The target is a ferritin-like diiron domain-containing protein from Planctomycetota.

Target sequence: MASEALINQLNEILKHEWTGVAQYSQASFIIEGVWREVYADKFLGDAKESFGHAQLVGEKISALGGVPVATRNEIKQSKNLVEVLEFSRDFEAKAVEMYTQAIELAEPQRSLVVFLEDILKEEQEGVDEYTKLLRDTPASHASMSGEPVRKSG

Starting minibinder sequence: NEYVREFEEGLTFLKDNGLGLSSFEFFHEKMMKKLAKRGVDDEVKEEIEEIYEEFIEEYLEEYLSR

Predicted complex (target, then binder):
């Protein structure tokens, strides 16, 4: 049986995911700079990812007998690329914390833990990506041999 | 060529804002994909690759001399 604490935590996560839809979407609309569309495309993709997570979590809350929220928290916004990247890293890091807490509350329900872990993995990938974009140094880069490895996307 | 000039400006913008190798690689990869979809001549894409390689080499030399 799902606890009241777990349902409340899942609803805080859902609220955070709705915030991500709004925050990333707005970032994609307002970001400025040369070749802004490259970054706008990235932020729009992350808004879509937040929506997908919101759908999964919302459906789960309902299946567990809770009522999924339709609200969000306040967003952070900027036209400056570096600030948006920092907000995004912090946003994804908060999500990692929230899913981790939900997993603790879900134990020992293995199927629910696996469900949350699949989403947590994607949230951690987001943290790693934004962290690298903000703080990558030549000493930490695997291709620093002078011949960068080209990758297909 | 306008694409070549814009690519150089984008790299300089990223560097001036304190971003590093992963941001340069991300920008380069995404721009090359967009240019391929637009059917840009191979000669333009090749020039961009040369500029990118020179930019990375200079960046690494400058960074390692600190």
């Amino acid at each position: 049986m799902a606890s009241e604490a777990l349902i409340n935590q899942l609803n805080e996560i859902l609220k955070h995911e709705w915030t991500g839809v709004a925050q990333y979407s707005q970032a994609s609309f307002i970001i400025e700079g040369v070749w802004r569309e490259v970054y706008a495309d990235k932020f729009l993709g992350d808004a879509k990812e937040s929506f997908g997570h919101a759908q999964l979590v919302g459906e789960k809350i309902s299946a567990l007998g809770g009522v999924p929220v339709a609200t969000r928290n306040e967003i952070k916004q900027s036209k400056n690329l570096v600030e948006v990247l920092e907000f995004s890293r912090d946003f994804e890091a908060k999500a990692v914390e929230m899913y981790t807490q939900a997993i603790e509350l879900a134990e020992p329900q293995r199927s629910l833990v696996v469900f949350l872990e699949d989403i947590l993995k994607e949230e951690q990938e987001g943290v790693d990506e934004y962290t690298k974009l903000l703080r990558d140094t030549p000493a930490s880069h695997a291709s620093m041999s002078g011949e960068p490895v080209r990758k297909s996307g | 060529n306008e694409y070549v000039r814009e690519f150089e400006e984008g790299l300089t913008f990223l560097k001036d804002n304190g971003l590093g190798l992963s941001s340069f690689e991300f920008f380069h990869e995404k721009m090359m994909k967009k240019l391929a979809k637009r059917g840009v001549d191979d000669e333009v894409k090749e020039e961009i690759e040369e500029i990118y390689e020179e930019f990375i080499e200079e960046y690494l030399e400058e960074y390692l001399s600190r």

All structures and binding effects described here are computed predictions, not experimental measurements.

## Mutant 1: position 23

Does Ser23→Ala, in the binder's second helix, favour or disfavour binding? It is predicted to disfavour binding strongly. Ser23 hydrogen-bonds to the backbone of target Leu133, whereas the alanine mutant cannot be placed reliably on the target. Alanine lacks only serine's hydroxyl, which suggests that this bond is an important anchor. The starting sequence remains the working design.

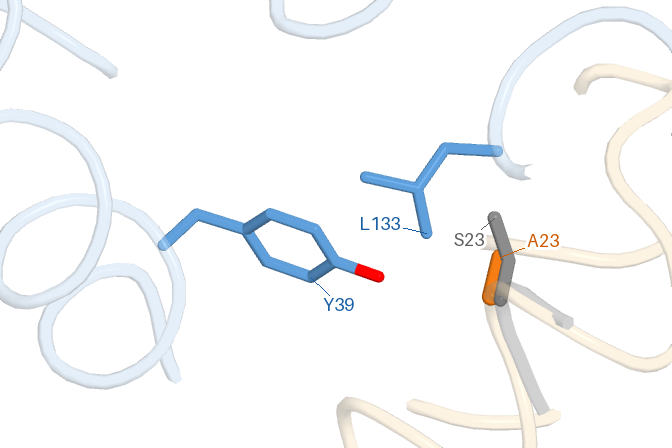
Ser23→Ala beside target Tyr39 and Leu133, with the old side chain gray, the new one orange and target residues blue. In every panel, a dashed line is a polar contact in that particular model; the text follows the consensus of the predictions, so the two can differ.

## Mutant 2: position 29

What does Glu29→Leu, also in helix 2, do to binding strength? Predicted strength decreases, and the swap is dropped. Glu29 has no lasting contact with the target, and the mutant's bound position is uncertain, so the contacts do not explain the loss.

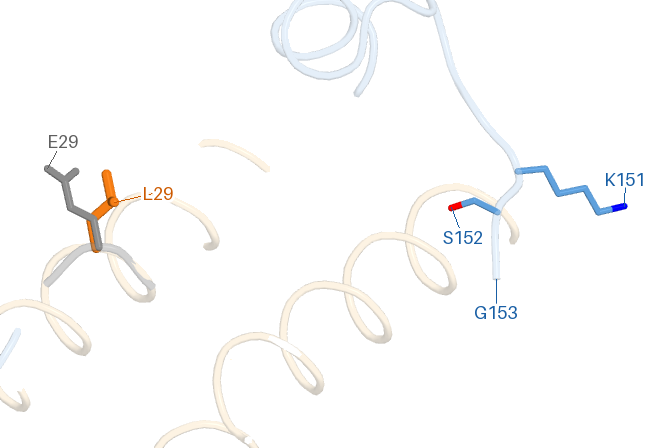
Glu29→Leu with target Lys151, Ser152 and Gly153.

## Mutant 3: position 14

Would Leu14→Ser, in helix 1, bind better or worse than the working design? Worse, by prediction, so leucine stays. Leu14 rests against target Tyr39, while the serine mutant has no dependable binding arrangement. A small polar side chain probably cannot supply leucine's hydrophobic packing.

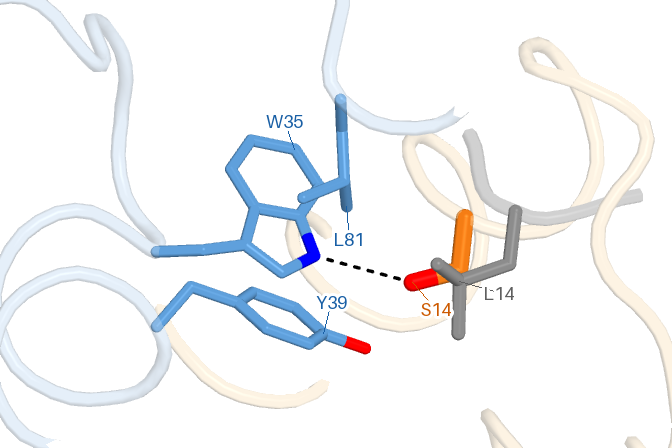
Leu14→Ser with target Trp35, Tyr39 and Leu81.

## Mutant 4: position 18

Does Gly18→Trp, in the loop after helix 1, help or hinder binding? It is expected to hinder binding severely and is set aside. Gly18 makes no sustained target contact, and the mutant's placement is unresolved, so contacts offer no explanation. The loop may need a backbone shape that glycine adopts more easily than tryptophan.

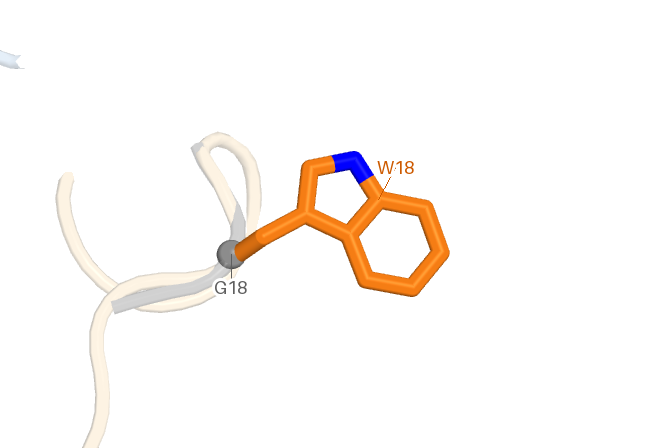
Gly18→Trp laid onto the earlier design's pose, with no target residue near enough to draw.

## Mutant 5: position 20

How does Gly20→Lys, in the same loop, affect binding strength? Computed strength falls sharply, so glycine is retained. Gly20 only grazes target Asp136, and with lysine no convincing complex emerges. A positive charge near aspartate might look attractive, but the loop's shape or limited room may matter more.

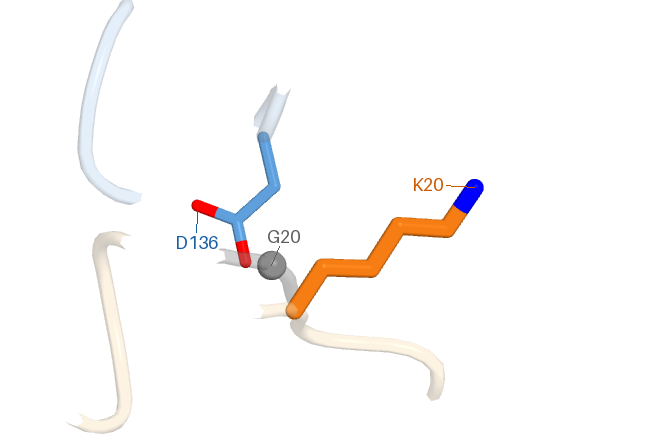
Gly20→Lys with target Asp136.

## Mutant 6: position 25

Would Glu25→Lys, in helix 2, bind better or worse than the working design? Neither: predicted binding is about the same, and the swap is not adopted. Glu25 just brushes target His141, and lysine finds no regular partner. This position seems too peripheral for the charge reversal to matter.

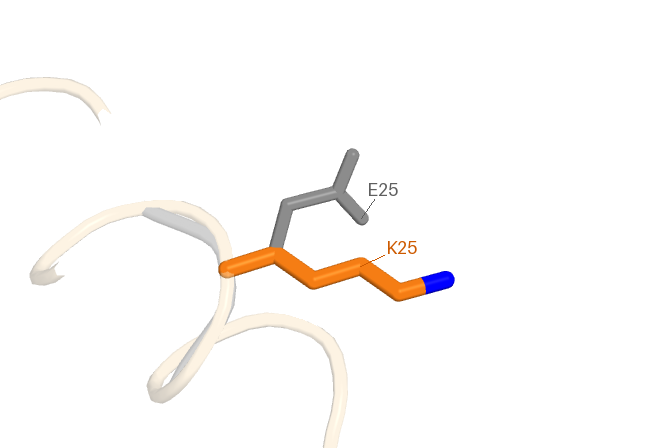
Glu25→Lys with the old binder laid onto the new pose and no target residue near enough to draw.

## Mutant 7: position 10

Does Gly10→Ser, in helix 1, favour or disfavour binding? It is predicted to favour binding strongly, and this mutant becomes the working design. Glycine hardly reaches target Val34, whereas serine hydrogen-bonds to the backbone of target Trp35.

Elsewhere, binder Tyr3 and Lys34 gain packing against target Trp35, and target Tyr39 now packs with binder Phe27 instead of binder Leu14. The added hydroxyl plausibly helps seat the binder around the tryptophan.

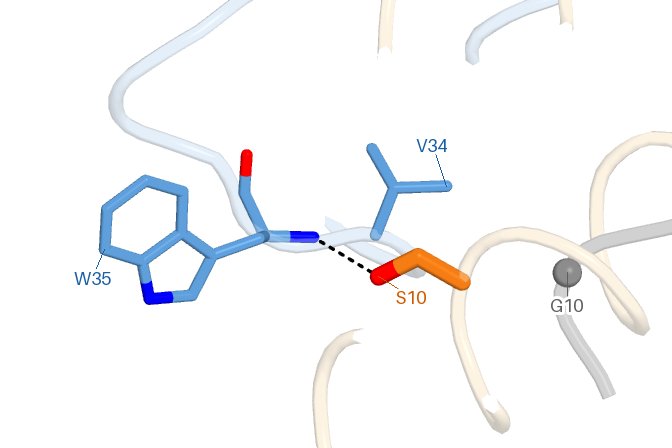
Gly10→Ser with target Val34 and Trp35.

## Mutant 8: positions 30 and 66

What happens to binding strength with Lys30→Trp in helix 2 and Arg66→Gln at the binder's end? Modelled strength drops steeply, and neither swap is kept. Lys30 lies against target Val38, while Arg66 has only a glancing contact with target Val149. The double mutant cannot be positioned with confidence. Tryptophan may crowd the interface, but the loss cannot be assigned to either swap alone.

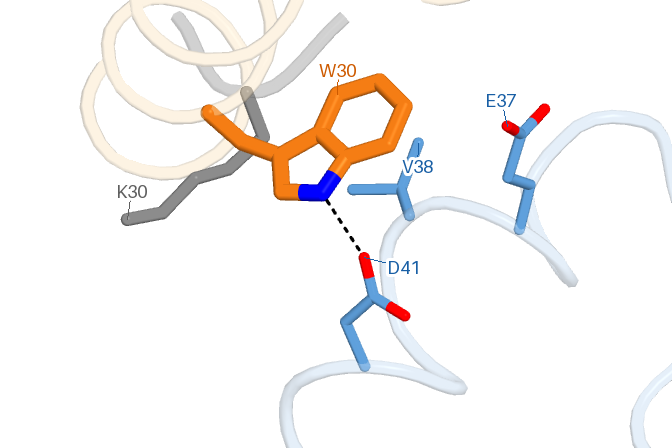
Lys30→Trp with target Glu37, Val38 and Asp41.

## Mutant 9: position 34

Would Lys34→Phe, in helix 2, bind better or worse than the working design? It is predicted to bind far worse, so lysine stays. Lys34 lies along target Trp35, Glu37 and Val38 and forms a salt bridge with target Asp41. Phenylalanine still meets Trp35 and Glu37 but loses Val38 and the bridge.

Binder Glu6 also loses its hydrogen bond to target Trp35, although binder Ser22 gains one to the backbone of target Lys132. This acidic patch appears to suit lysine's combination of a hydrocarbon stem and a positive tip.

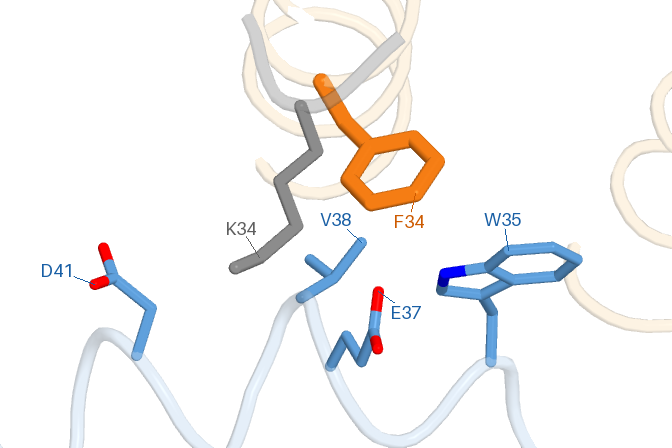
Lys34→Phe with target Trp35, Glu37, Val38 and Asp41.

## Mutant 10: position 26

Is Phe26→Ile, in helix 2, favourable or unfavourable for binding? It is computed to be highly unfavourable and is discarded. Phe26 nestles among target Val38, Tyr39, Lys42 and Leu133, while the isoleucine mutant has no well-defined fit. Both residues are hydrophobic, so the ring's size and flat shape probably matter.

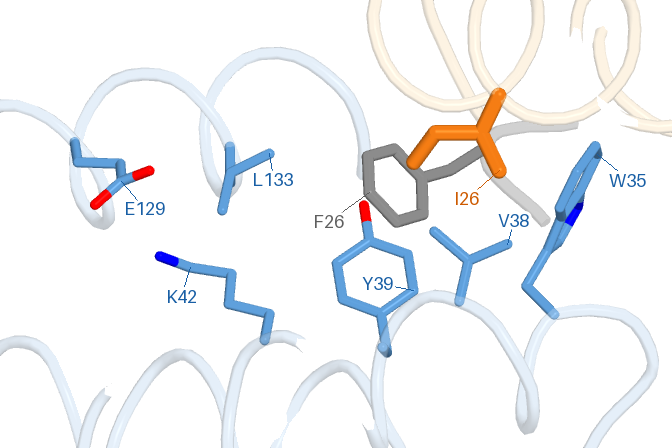
Phe26→Ile with surrounding target residues, including Val38, Tyr39, Lys42 and Leu133.

## Mutant 11: position 27

How does the neighbouring swap Phe27→Leu change binding strength? Predicted strength decreases greatly, leaving the working design unchanged. Phe27 spans target Trp35, Val38 and Tyr39, but leucine holds only Val38. Binder Phe13 also loses its packing with target Leu81, while binder Ser22 gains a hydrogen bond to the backbone of target Lys132. Leucine seems too small to bridge the target's aromatic residues.

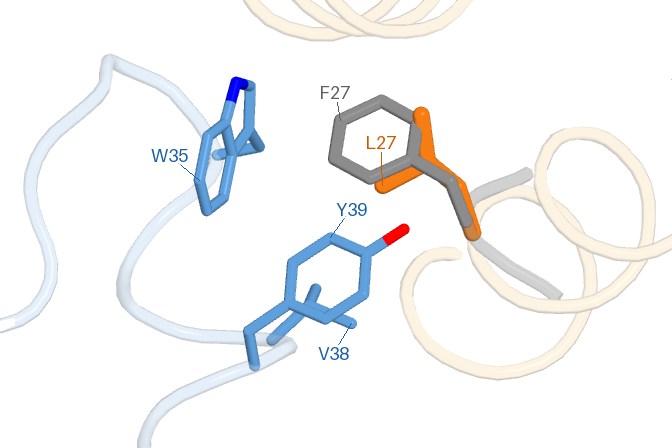
Phe27→Leu with target Trp35, Val38 and Tyr39.

## Mutant 12: position 22

Would Ser22→Asp, near the start of helix 2, bind better or worse than the working design? Better, according to the prediction, and it is carried forward. Ser22 sits against target Lys132 and Asp136, hydrogen-bonding to the latter through both its side chain and its backbone. Aspartate keeps the Lys132 contact but trades Asp136 for a salt bridge with target Arg135.

Binder Leu21 shifts its packing from target Pro138 to target Thr137, to which its backbone also hydrogen-bonds, and binder Tyr59 gains a hydrogen bond to target Asp136. The charge pairing and these adjustments likely outweigh the lost bonds.

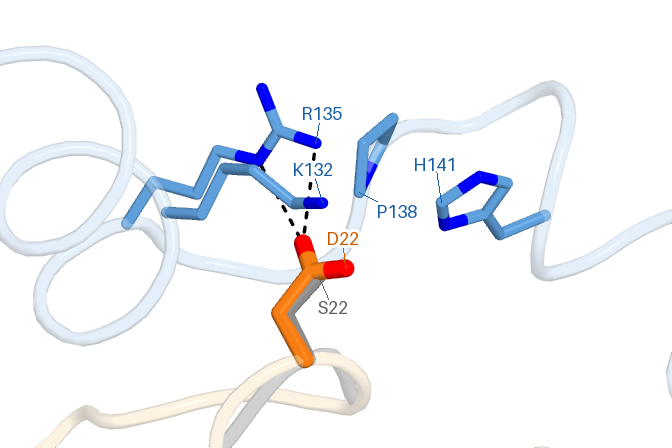
Ser22→Asp with target Lys132, Arg135, Pro138 and His141, the old binder laid onto the new pose.

## Mutant 13: position 26

Does Phe26→Met, in helix 2, favour or disfavour binding? It is expected to disfavour binding heavily, so phenylalanine remains. Methionine preserves the contacts with target Tyr39, Lys42 and Leu133 but misses target Val38. Together with the isoleucine result, this suggests that neither a flexible nor a branched chain fills the site as the aromatic ring does.

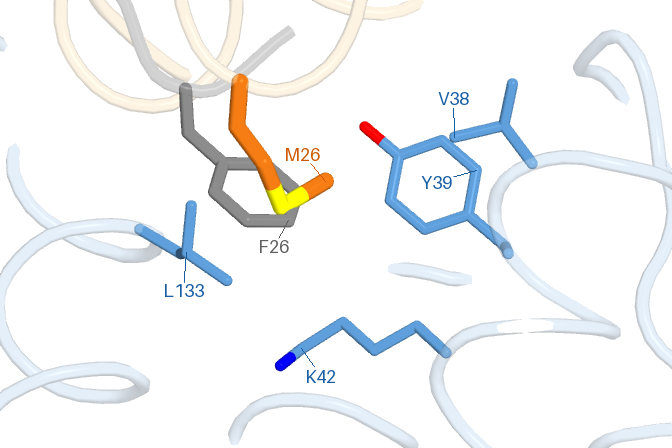
Phe26→Met with target Val38, Tyr39, Lys42 and Leu133.

## Mutant 14: position 14

What is the impact of Leu14→Trp, in helix 1, on binding strength? A large decrease is predicted, and the swap is dropped. In the working design, Leu14 now only skims target Tyr39 and Leu81. Tryptophan leaves the binder without a trustworthy placement. Since serine also fares worse, this position may need a medium-sized hydrophobic residue, perhaps partly for the binder's own packing.

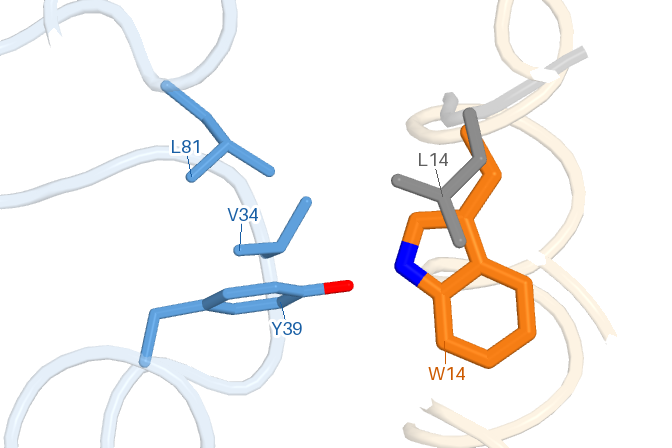
Leu14→Trp laid onto the earlier design's pose, with target Val34, Tyr39 and Leu81.

## Mutant 15: positions 8 and 45

Would a mutant with Glu8→Lys in helix 1 and Lys45→Leu in helix 3 bind better or worse than the working design? It is predicted to bind better, and both swaps are kept. Neither position engages the target consistently before or after, so contacts do not account for the gain. An effect on the binder's own fold is possible, but neither swap can be credited separately.

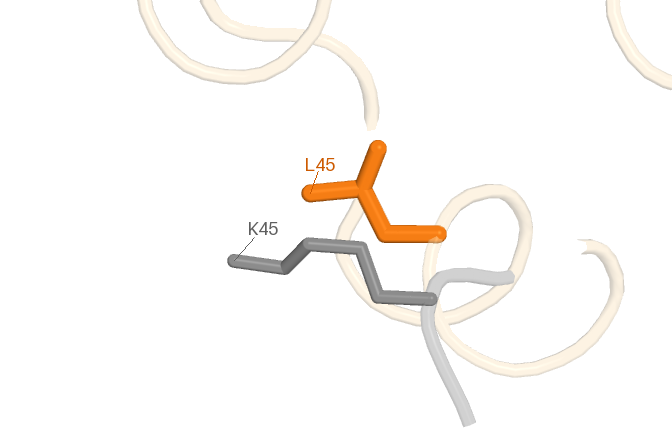
Lys45→Leu, with no target residue near enough to draw.

## Mutant 16: positions 19 and 34

Do Leu19→Tyr in the first loop and Lys34→Phe in helix 2 together help or hinder binding? They greatly hinder predicted binding, and neither is adopted. Leu19 tucks against target Val82 and Leu134, while Lys34 meets target Trp35, Glu37 and Val38 and pairs with target Asp41. How the mutant would sit is unclear. Lys34→Phe alone was already very costly, so this result says little about tyrosine at position 19.

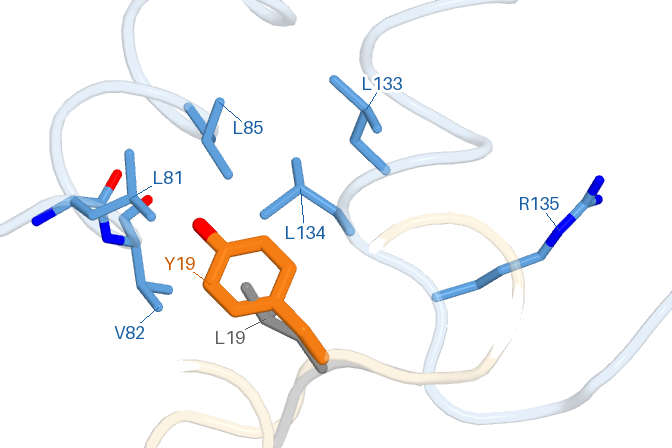
Leu19→Tyr laid onto the earlier design's pose, with target residues including Val82, Leu85 and Leu134.

## Mutant 17: position 27

What does Phe27→Glu, in helix 2, do to binding strength? Computed strength falls a long way, and the working design stands. Phe27 presses against target Trp35, Val38 and Tyr39, whereas glutamate yields no reliable complex. Burying a charge in this largely hydrophobic patch is probably costly, and the leucine result suggests that losing the ring is damaging in itself.

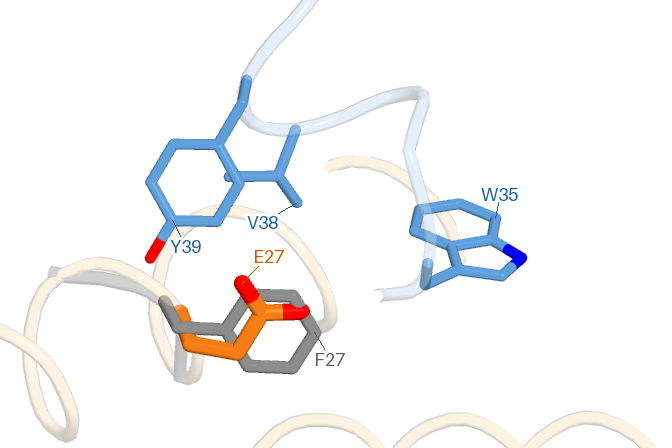
Phe27→Glu laid onto the earlier design's pose, with target Trp35, Val38 and Tyr39.

## What this target wants

The best design is mutant 15, which carries Glu8→Lys, Gly10→Ser, Ser22→Asp and Lys45→Leu. It is predicted to bind far better than the starting design, with a confidently modelled interface.

Final sequence: NEYVREFKESLTFLKDNGLGLDSFEFFHEKMMKKLAKRGVDDEVLEEIEEIYEEFIEEYLEEYLSR

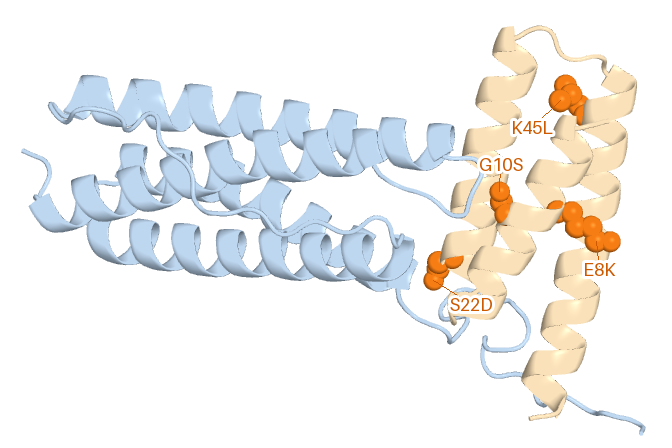
The whole final complex, with the target pale blue, the binder pale orange and side chains that differ from the start as orange spheres.

At the centre of the interface, the predictions favour phenylalanine at binder positions 26 and 27, together covering target Trp35, Val38, Tyr39, Lys42 and Leu133. Target Trp35 is further surrounded by binder Tyr3, Glu6, Met31, Lys34, Leu35 and Arg38, though of these only Lys34 was varied.

Around that centre, they favour small hydroxyl groups that reach the target's backbone: binder Ser23 bonds to target Leu133, and binder Ser10 bonds to target Trp35 when introduced, although that bond is not evident in the final model. They also favour matched charges, with binder Lys34 facing target Asp41 and binder Asp22 facing target Arg135. Away from the main contacts, they support keeping leucine at binder position 14, glycine at 18 and 20, and the combination of Lys8 and Leu45.

The binder changes to avoid, on these predictions, are replacing either central ring with an aliphatic or charged chain, removing the hydroxyl at 23, exchanging the lysine at 34 for a neutral ring, putting a small polar or very bulky residue at 14, and giving the loop glycines large side chains. Glu29→Leu and the pairing of Lys30→Trp with Arg66→Gln are also disfavoured, for reasons that remain unclear.